# Fitting a minibinder to a phage transglycosylase

The surface covered by the binder lay on a transglycosylase from an unclassified Caudoviricetes phage. It combined strands bearing aromatic and aliphatic side chains with helices and loops rich in polar and charged ones.

Target sequence: MKRVKKTKLMTKKKNKLNNQPKKESTQTFKVNCDHCEHKFDLTSKQIISKHIEKGVEWRFFECPKCHYRFTTYVGNKEIENLIRFRNTCRAKMKQELQKGAAANQNTYHSYRIQDEQAGHKISGLMAKLKKEINIEKREKEWVSI

Starting minibinder, 63 residues: PRRLFQAIIDAVIELAEESGEDVDEAIYRFLSLFFGGSPDEEYREAIQEALDENGFDIDDFLP

Here is the predicted structure of the unmutated complex.
Amino acid sequence: MKRVKKTKLMTKKKNKLNNQPKKESTQTFKVNCDHCEHKFDLTSKQIISKHIEKGVEWRFFECPKCHYRFTTYVGNKEIENLIRFRNTCRAKMKQELQKGAAANQNTYHSYRIQDEQAGHKISGLMAKLKKEINIEKREKEWVSI
Amino acid sequence: PRRLFQAIIDAVIELAEESGEDVDEAIYRFLSLFFGGSPDEEYREAIQEALDENGFDIDDFLP
Repeated sequence: MKRVKKTKLMTKKKNKLNNQPKKESTQTFKVNCDHCEHKFDLTSKQIISKHIEKGVEWRFFECPKCHYRFTTYVGNKEIENLIRFRNTCRAKMKQELQKGAAANQNTYHSYRIQDEQAGHKISGLMAKLKKEINIEKREKEWVSI
Repeated sequence: PRRLFQAIIDAVIELAEESGEDVDEAIYRFLSLFFGGSPDEEYREAIQEALDENGFDIDDFLP
């Protein structure tokens, strides 16, 4: 669940908007490549997924000019399992909060701690996995010399 | 990649506000499509900074 203090409260002046066109199309973002400064259009359709050794998945997008690859995800089965576990913890936390006065604080805090621990483990596993696959070399594989 | 994702987050929010789409749903959709629910640590920090400037918490959208 998102937080309530978002900027939408400051923009309530647009509360009369209605009959908006349906948002089914893929959004395009105008970006500058952080590697070569080239301006290009980026969509989620440009995310490439490669499976490399022993069940490792690498997702990235590539600058069309310099071909530097910007990694968006690197993971394996253990990381996937931890992500699912975090989602379960957060669902359980949400269910507990929905009980209001009947909520059990010990149950909530137990899931919160488990969620935080899983997050730290994911971060460590990702860092280790990136080194094992030599992510920096893969990101620069096709960069023009 | 901090500049790249900061610019994208600002654009996602602006486009959602212009179109009348729920901003929170637009942010969630972007993060799900680009990162699959667990961004790289470096990108997570950049996304968090951009979300903070707009009053959002990345933990509301990603594990």

All structures and binding effects described here were predicted by computation, and none was measured. A script chose the swaps and made each variant from the best design so far, called the template. Swapped positions always belong to the binder.

## R3M/L4W

The starting design had no reliable pose, so R3 and L4, in its first helix, had no assignable partners. Replacing them with methionine and tryptophan was predicted to diminish binding. The variant could not be placed reliably either, leaving the loss unexplained.

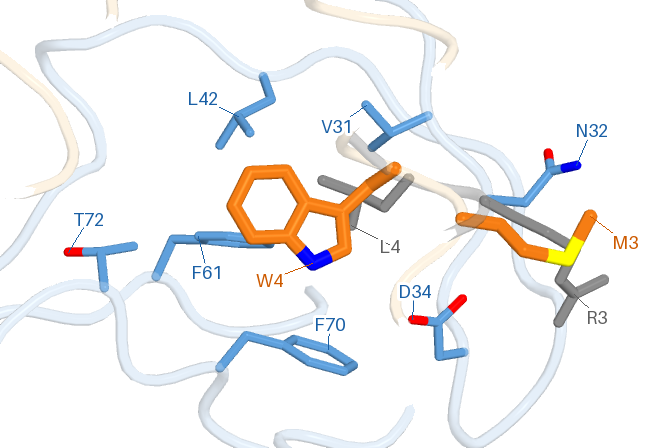
L4W and R3M near target V31, D34 and F61, with old side chains gray, new ones orange and target residues blue. Throughout, dashed lines are the polar contacts of just the one model drawn; the text goes by what most predictions agree on, which may be fewer bonds.

## S38Q

Loop residue S38 became glutamine, a longer polar residue. Predicted affinity stayed about the same, and the pose remained uncertain.

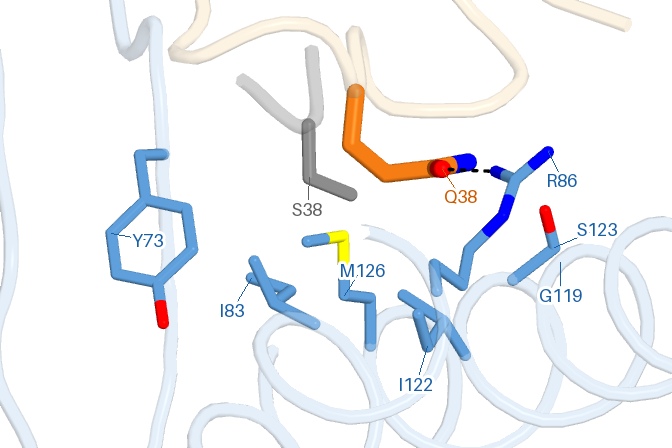
S38Q with target Y73, I83 and M126.

## E17R

This swap reversed a charge in the first helix. The modelled interaction was essentially unchanged, with no dependable contacts to interpret.

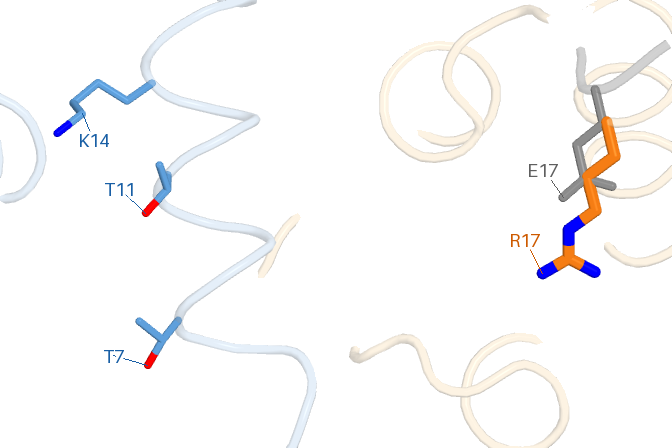
E17R with target T7, T11 and K14.

## F34W/D40Q

F34 in the second helix received a larger aromatic side chain, while loop residue D40 lost its charge. The variant was about level by the score, and its placement was still unsettled.

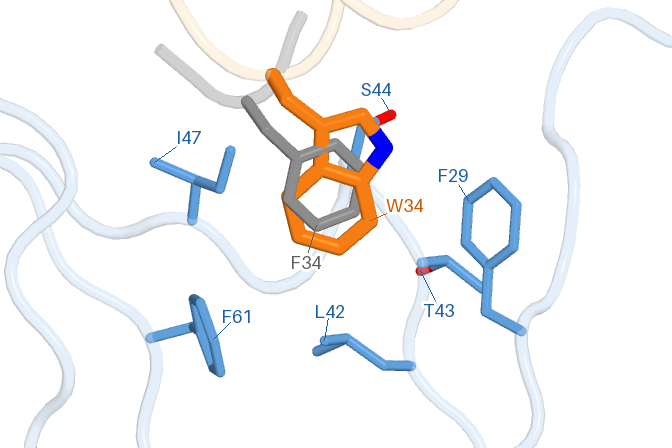
F34W with target F29, L42 and I47.

## G20S/F35T

Two loop residues, a flexible glycine and an aromatic phenylalanine, took small hydroxyl-bearing side chains. Predicted affinity fell. Neither design had a trustworthy pose from which to read a cause.

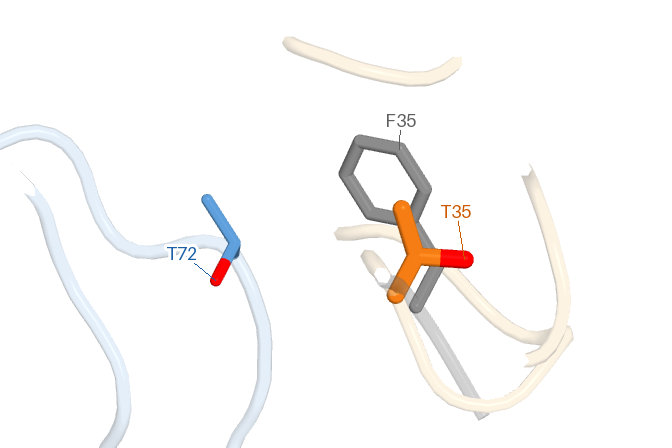
F35T with target T72, the old binder laid onto the new pose.

## F34M

F34 alone was replaced with methionine, which is hydrophobic but flexible. The variant was inferior by the score. No reliable pose emerged, although the earlier tolerance of tryptophan suggested that a ring mattered here. The starting design remained the template.

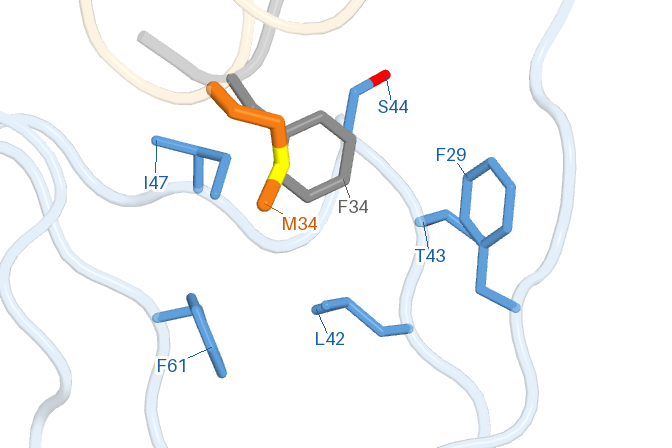
F34M with target F29, L42 and I47.

## I8M/D59T

I8 in the first helix became methionine, and D59 in the terminal loop became threonine. The pair was predicted to boost binding, and a credible pose appeared. M8 rested against target F29, V31 and L42, while T59 only brushed target R90.

An unbranched side chain may have fitted these hydrophobic strand residues more easily than isoleucine, though removing the aspartate could also have helped. Both swaps entered the template.

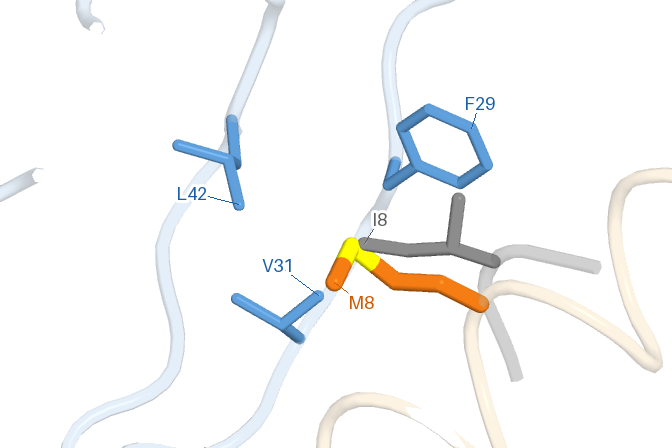
I8M with target F29, V31 and L42.

## V12A/E42R/L62Y

V12 in the first helix touched target F29. In the loops, E42 formed a salt bridge with target K130, and the backbone of L62 hydrogen-bonded to target R90. With alanine, arginine and tyrosine in their places, the modelled interaction got weaker and the pose became uncertain. Shrinking a hydrophobic contact and setting a positive charge near a lysine were both plausible costs.

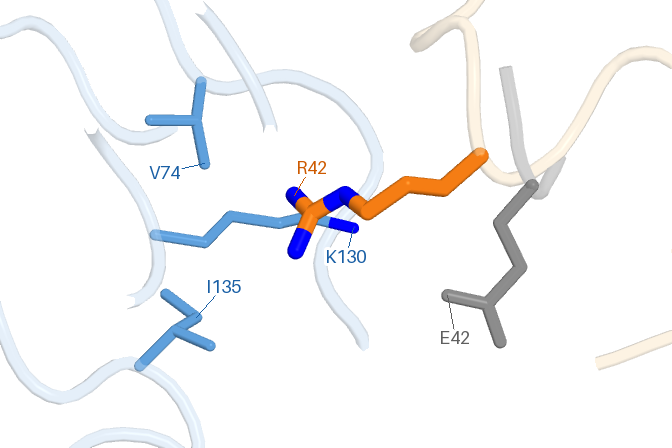
E42R with target V74, K130 and I135, the variant laid onto the earlier pose.

## S38R/D40S

Loop residue S38 lay against target I83, while D40 touched target M126 and paired with the charge of target K130. Swapping in arginine and serine was predicted to weaken binding. No dependable pose survived. The loop had lost an acid and gained a base, which probably suited this basic stretch of the target poorly.

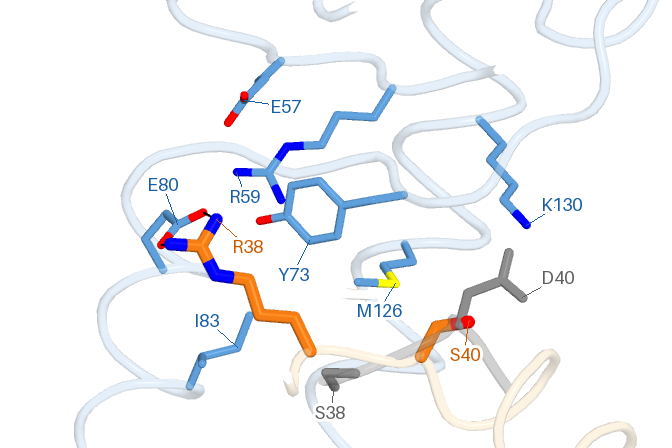
S38R and D40S with target I83, M126 and K130.

## P1S/L4V

P1, which grazed target D34, became serine, and L4, which nestled against target V31 and F61, became valine. Predicted affinity fell sharply, and the binder could no longer be placed with confidence. Valine is shorter than leucine and less favorable in helices, so it may have filled the hydrophobic site poorly, but its effect was not isolated.

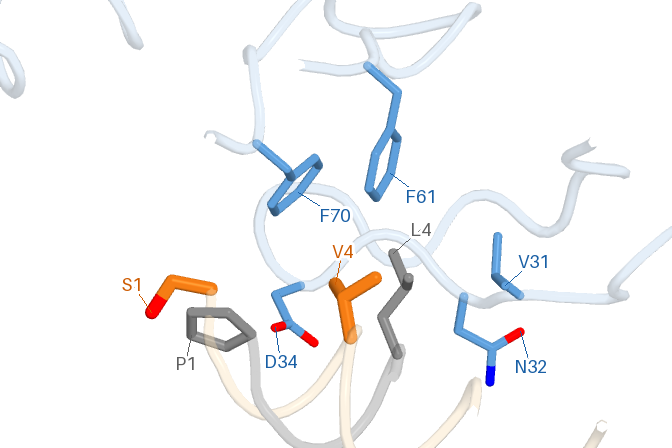
L4V and P1S with target V31, D34 and F61.

## L15R/E17Y/F30Q

In the first helix, L15 contacted target Q27 and E17 skimmed target R3. In the second, F30 leaned on target F29. The variant carrying arginine, tyrosine and glutamine at these positions was superior by the score and became the template.

R15 hydrogen-bonded to target Q27 and the backbone of target T28, and also lay against target F29. Q30 touched target Q27 and F29, while Y17 found no steady partner. The pose shifted: binder R3 gained a salt bridge to target E37, binder D40 gained a backbone hydrogen bond with target T72, and M8 left target V31 and L42.

Arginine plausibly suited this mixed surface because its stem can pack while its tip donates hydrogen bonds, though no single swap could be credited.

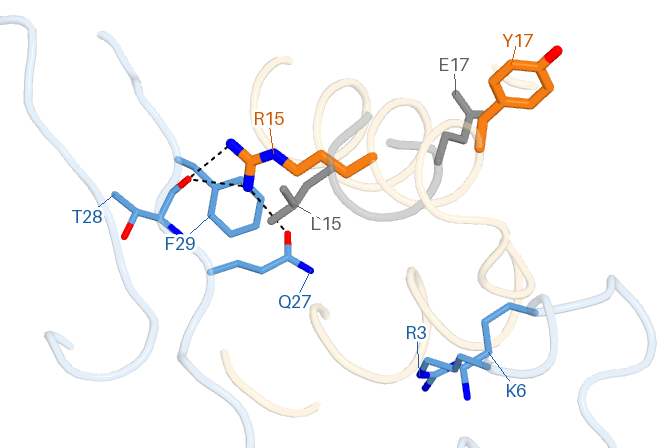
L15R and E17Y with target R3, Q27, T28 and F29.

## G20A/F35Q/E42Q

Among these loop residues, G20 had no steady contact, F35 rested on target T72, and E42 now only brushed target K130. With an alanine and two glutamines substituted, the modelled interaction got much weaker. The binder took a different pose in which none of the new residues held a contact. Losing the aromatic packing was one possible cause, and restricting the glycine loop was another.

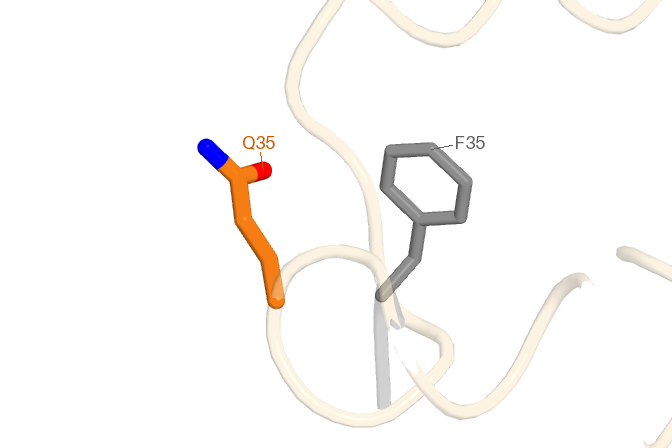
F35Q, the old binder laid onto the new pose, with no target residue near enough to draw.

## L4F/E42K

L4, seated against target V31, D34 and F61, became phenylalanine, and E42, at the fringe of target K130, became lysine. This variant was far inferior by the score and lacked a reliable pose. The ring may have crowded the leucine site, or the two lysines may have repelled each other.

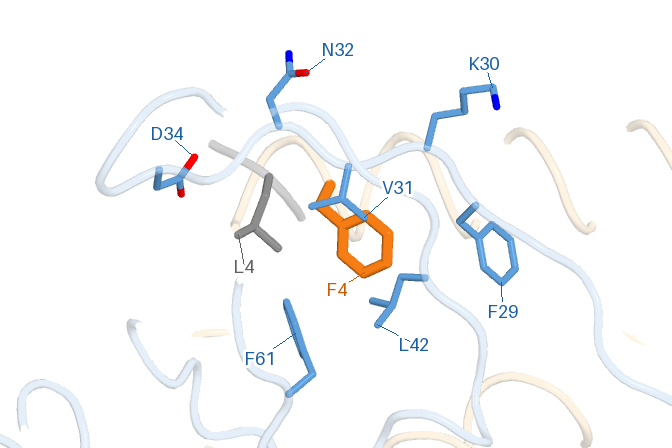
L4F with target V31, D34 and F61.

## R3L/L4E/D40G

Binder R3 formed salt bridges with target D34 and E37, and its backbone hydrogen-bonded to that aspartate. L4 occupied its hydrophobic site, and D40 engaged target T71, T72 and K130. Leucine, glutamate and glycine at these positions were predicted to diminish binding greatly.

The pose was no longer well defined. The swaps removed salt-bridging groups and put an acid beside nonpolar residues and target D34, and either change could have been costly.

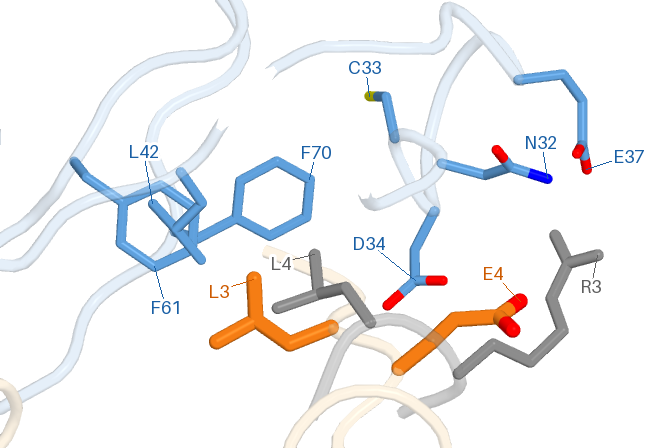
R3L and L4E with target D34, E37 and F61, the variant laid onto the earlier pose.

## P1S/R3K

P1, now without a steady partner, became serine, and R3, paired with target D34 and E37, became lysine. Predicted affinity rose, and both swaps were carried forward.

S1 made no lasting contact, and K3 kept the backbone hydrogen bond to target D34 but neither salt bridge. As the pose shifted, D40 lost its packing against target K130. These contacts did not explain the gain. The tolerance of S1 did, however, point toward valine as the liability in P1S/L4V.

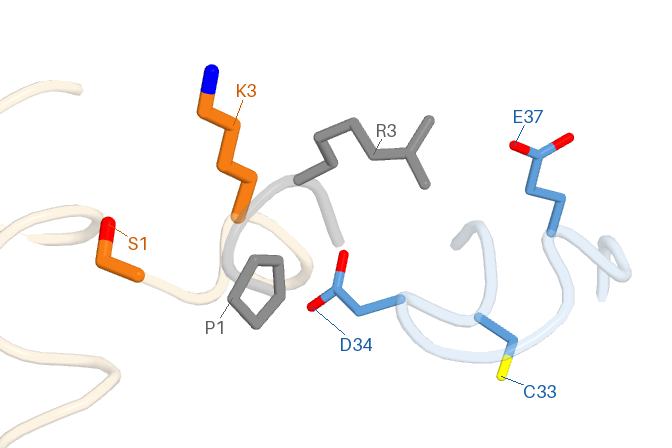
R3K and P1S with target C33, D34 and E37.

## F34M on the updated template

F34 now lay among target F29, L42, T43, S44 and I47, with its backbone hydrogen-bonded to target T72. Methionine, again the sole swap, was predicted to weaken binding severely, and no trustworthy pose remained. A broad, rigid ring probably filled this site in a way that a flexible chain could not.

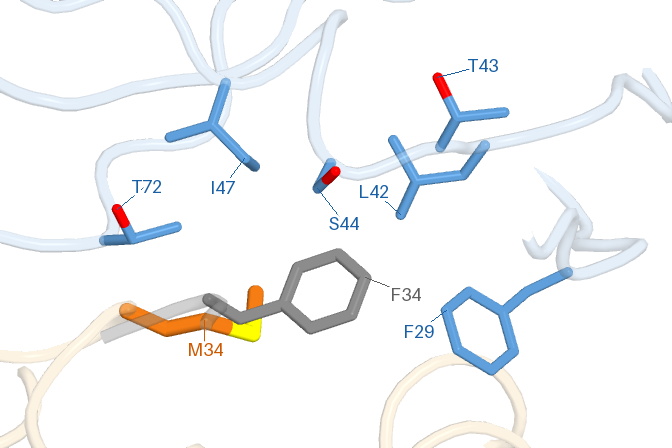
F34M with target F29, L42, I47 and T72.

## G36P

Loop residue G36, in faint contact with target R59, became proline. The swap was predicted to strengthen binding and was kept. P36 settled against target Y73, while a shift in pose separated binder F34 from target F29, S38 from target I83, and D40 from target T71. Proline packs well against aromatic rings and stiffens loops, and either effect may have outweighed those losses.

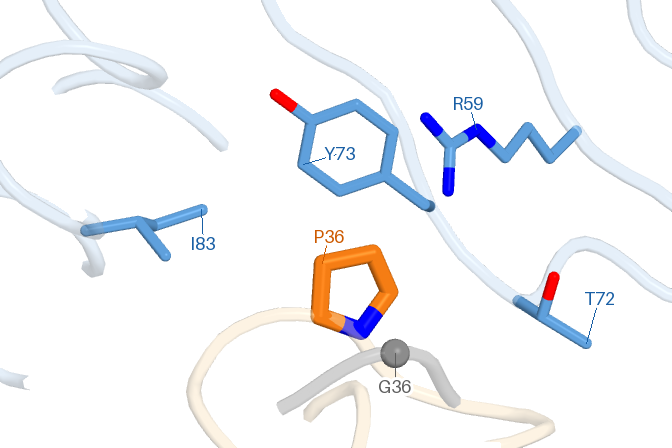
G36P with target R59, T72 and Y73.

## The final design

The best design carried P1S/R3K/I8M/L15R/E17Y/F30Q/G36P/D59T. It was far superior to the start by the score, and its interface was predicted with confidence.

Final sequence: SRKLFQAMIDAVIERAYESGEDVDEAIYRQLSLFFPGSPDEEYREAIQEALDENGFDITDFLP

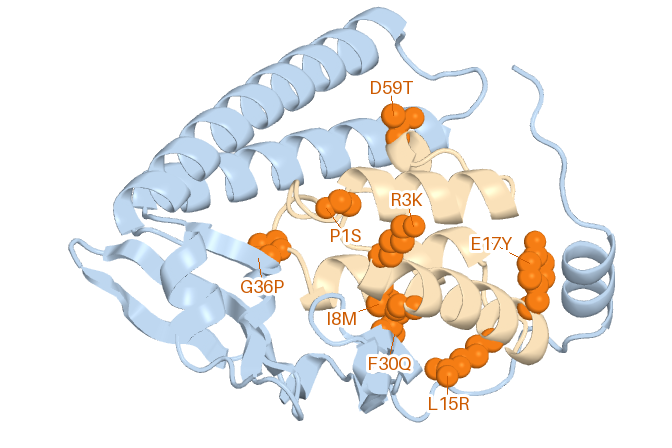
The final complex, with the target pale blue, the binder pale orange and side chains that differ from the start as orange spheres.

## What this target wants

The predictions favored hydrophobic coverage of the target's strands. Binder L4 and F5 shared target V31, L42, F61 and F70, while M8, A11 and V12 gathered around target F29. Leucine was the safest choice at position 4: every variant replacing it lost ground, although all carried other swaps. The clearest preferences, each from a single swap, were phenylalanine over methionine at position 34 and proline over glycine at 36. Between them, F35 covered target T72.

Around this core, the favored design supplied polar partners. R15 and Q30 met target Q27, D40 paired with target K130, and R2 bonded to target Y68 and E139, though position 2 was never varied. Backbone groups linked binder positions 3 and 4 to target D34, and positions 37, 62 and 63 to target R90. Binder I13 and Y17 added packing against the helix bearing target L9.

The predictions argued against giving up the ring at position 34. On the less direct evidence of combined swaps, they also discouraged resizing or charging position 4, making position 35 polar, and removing the acids at 40 and 42 near target K130.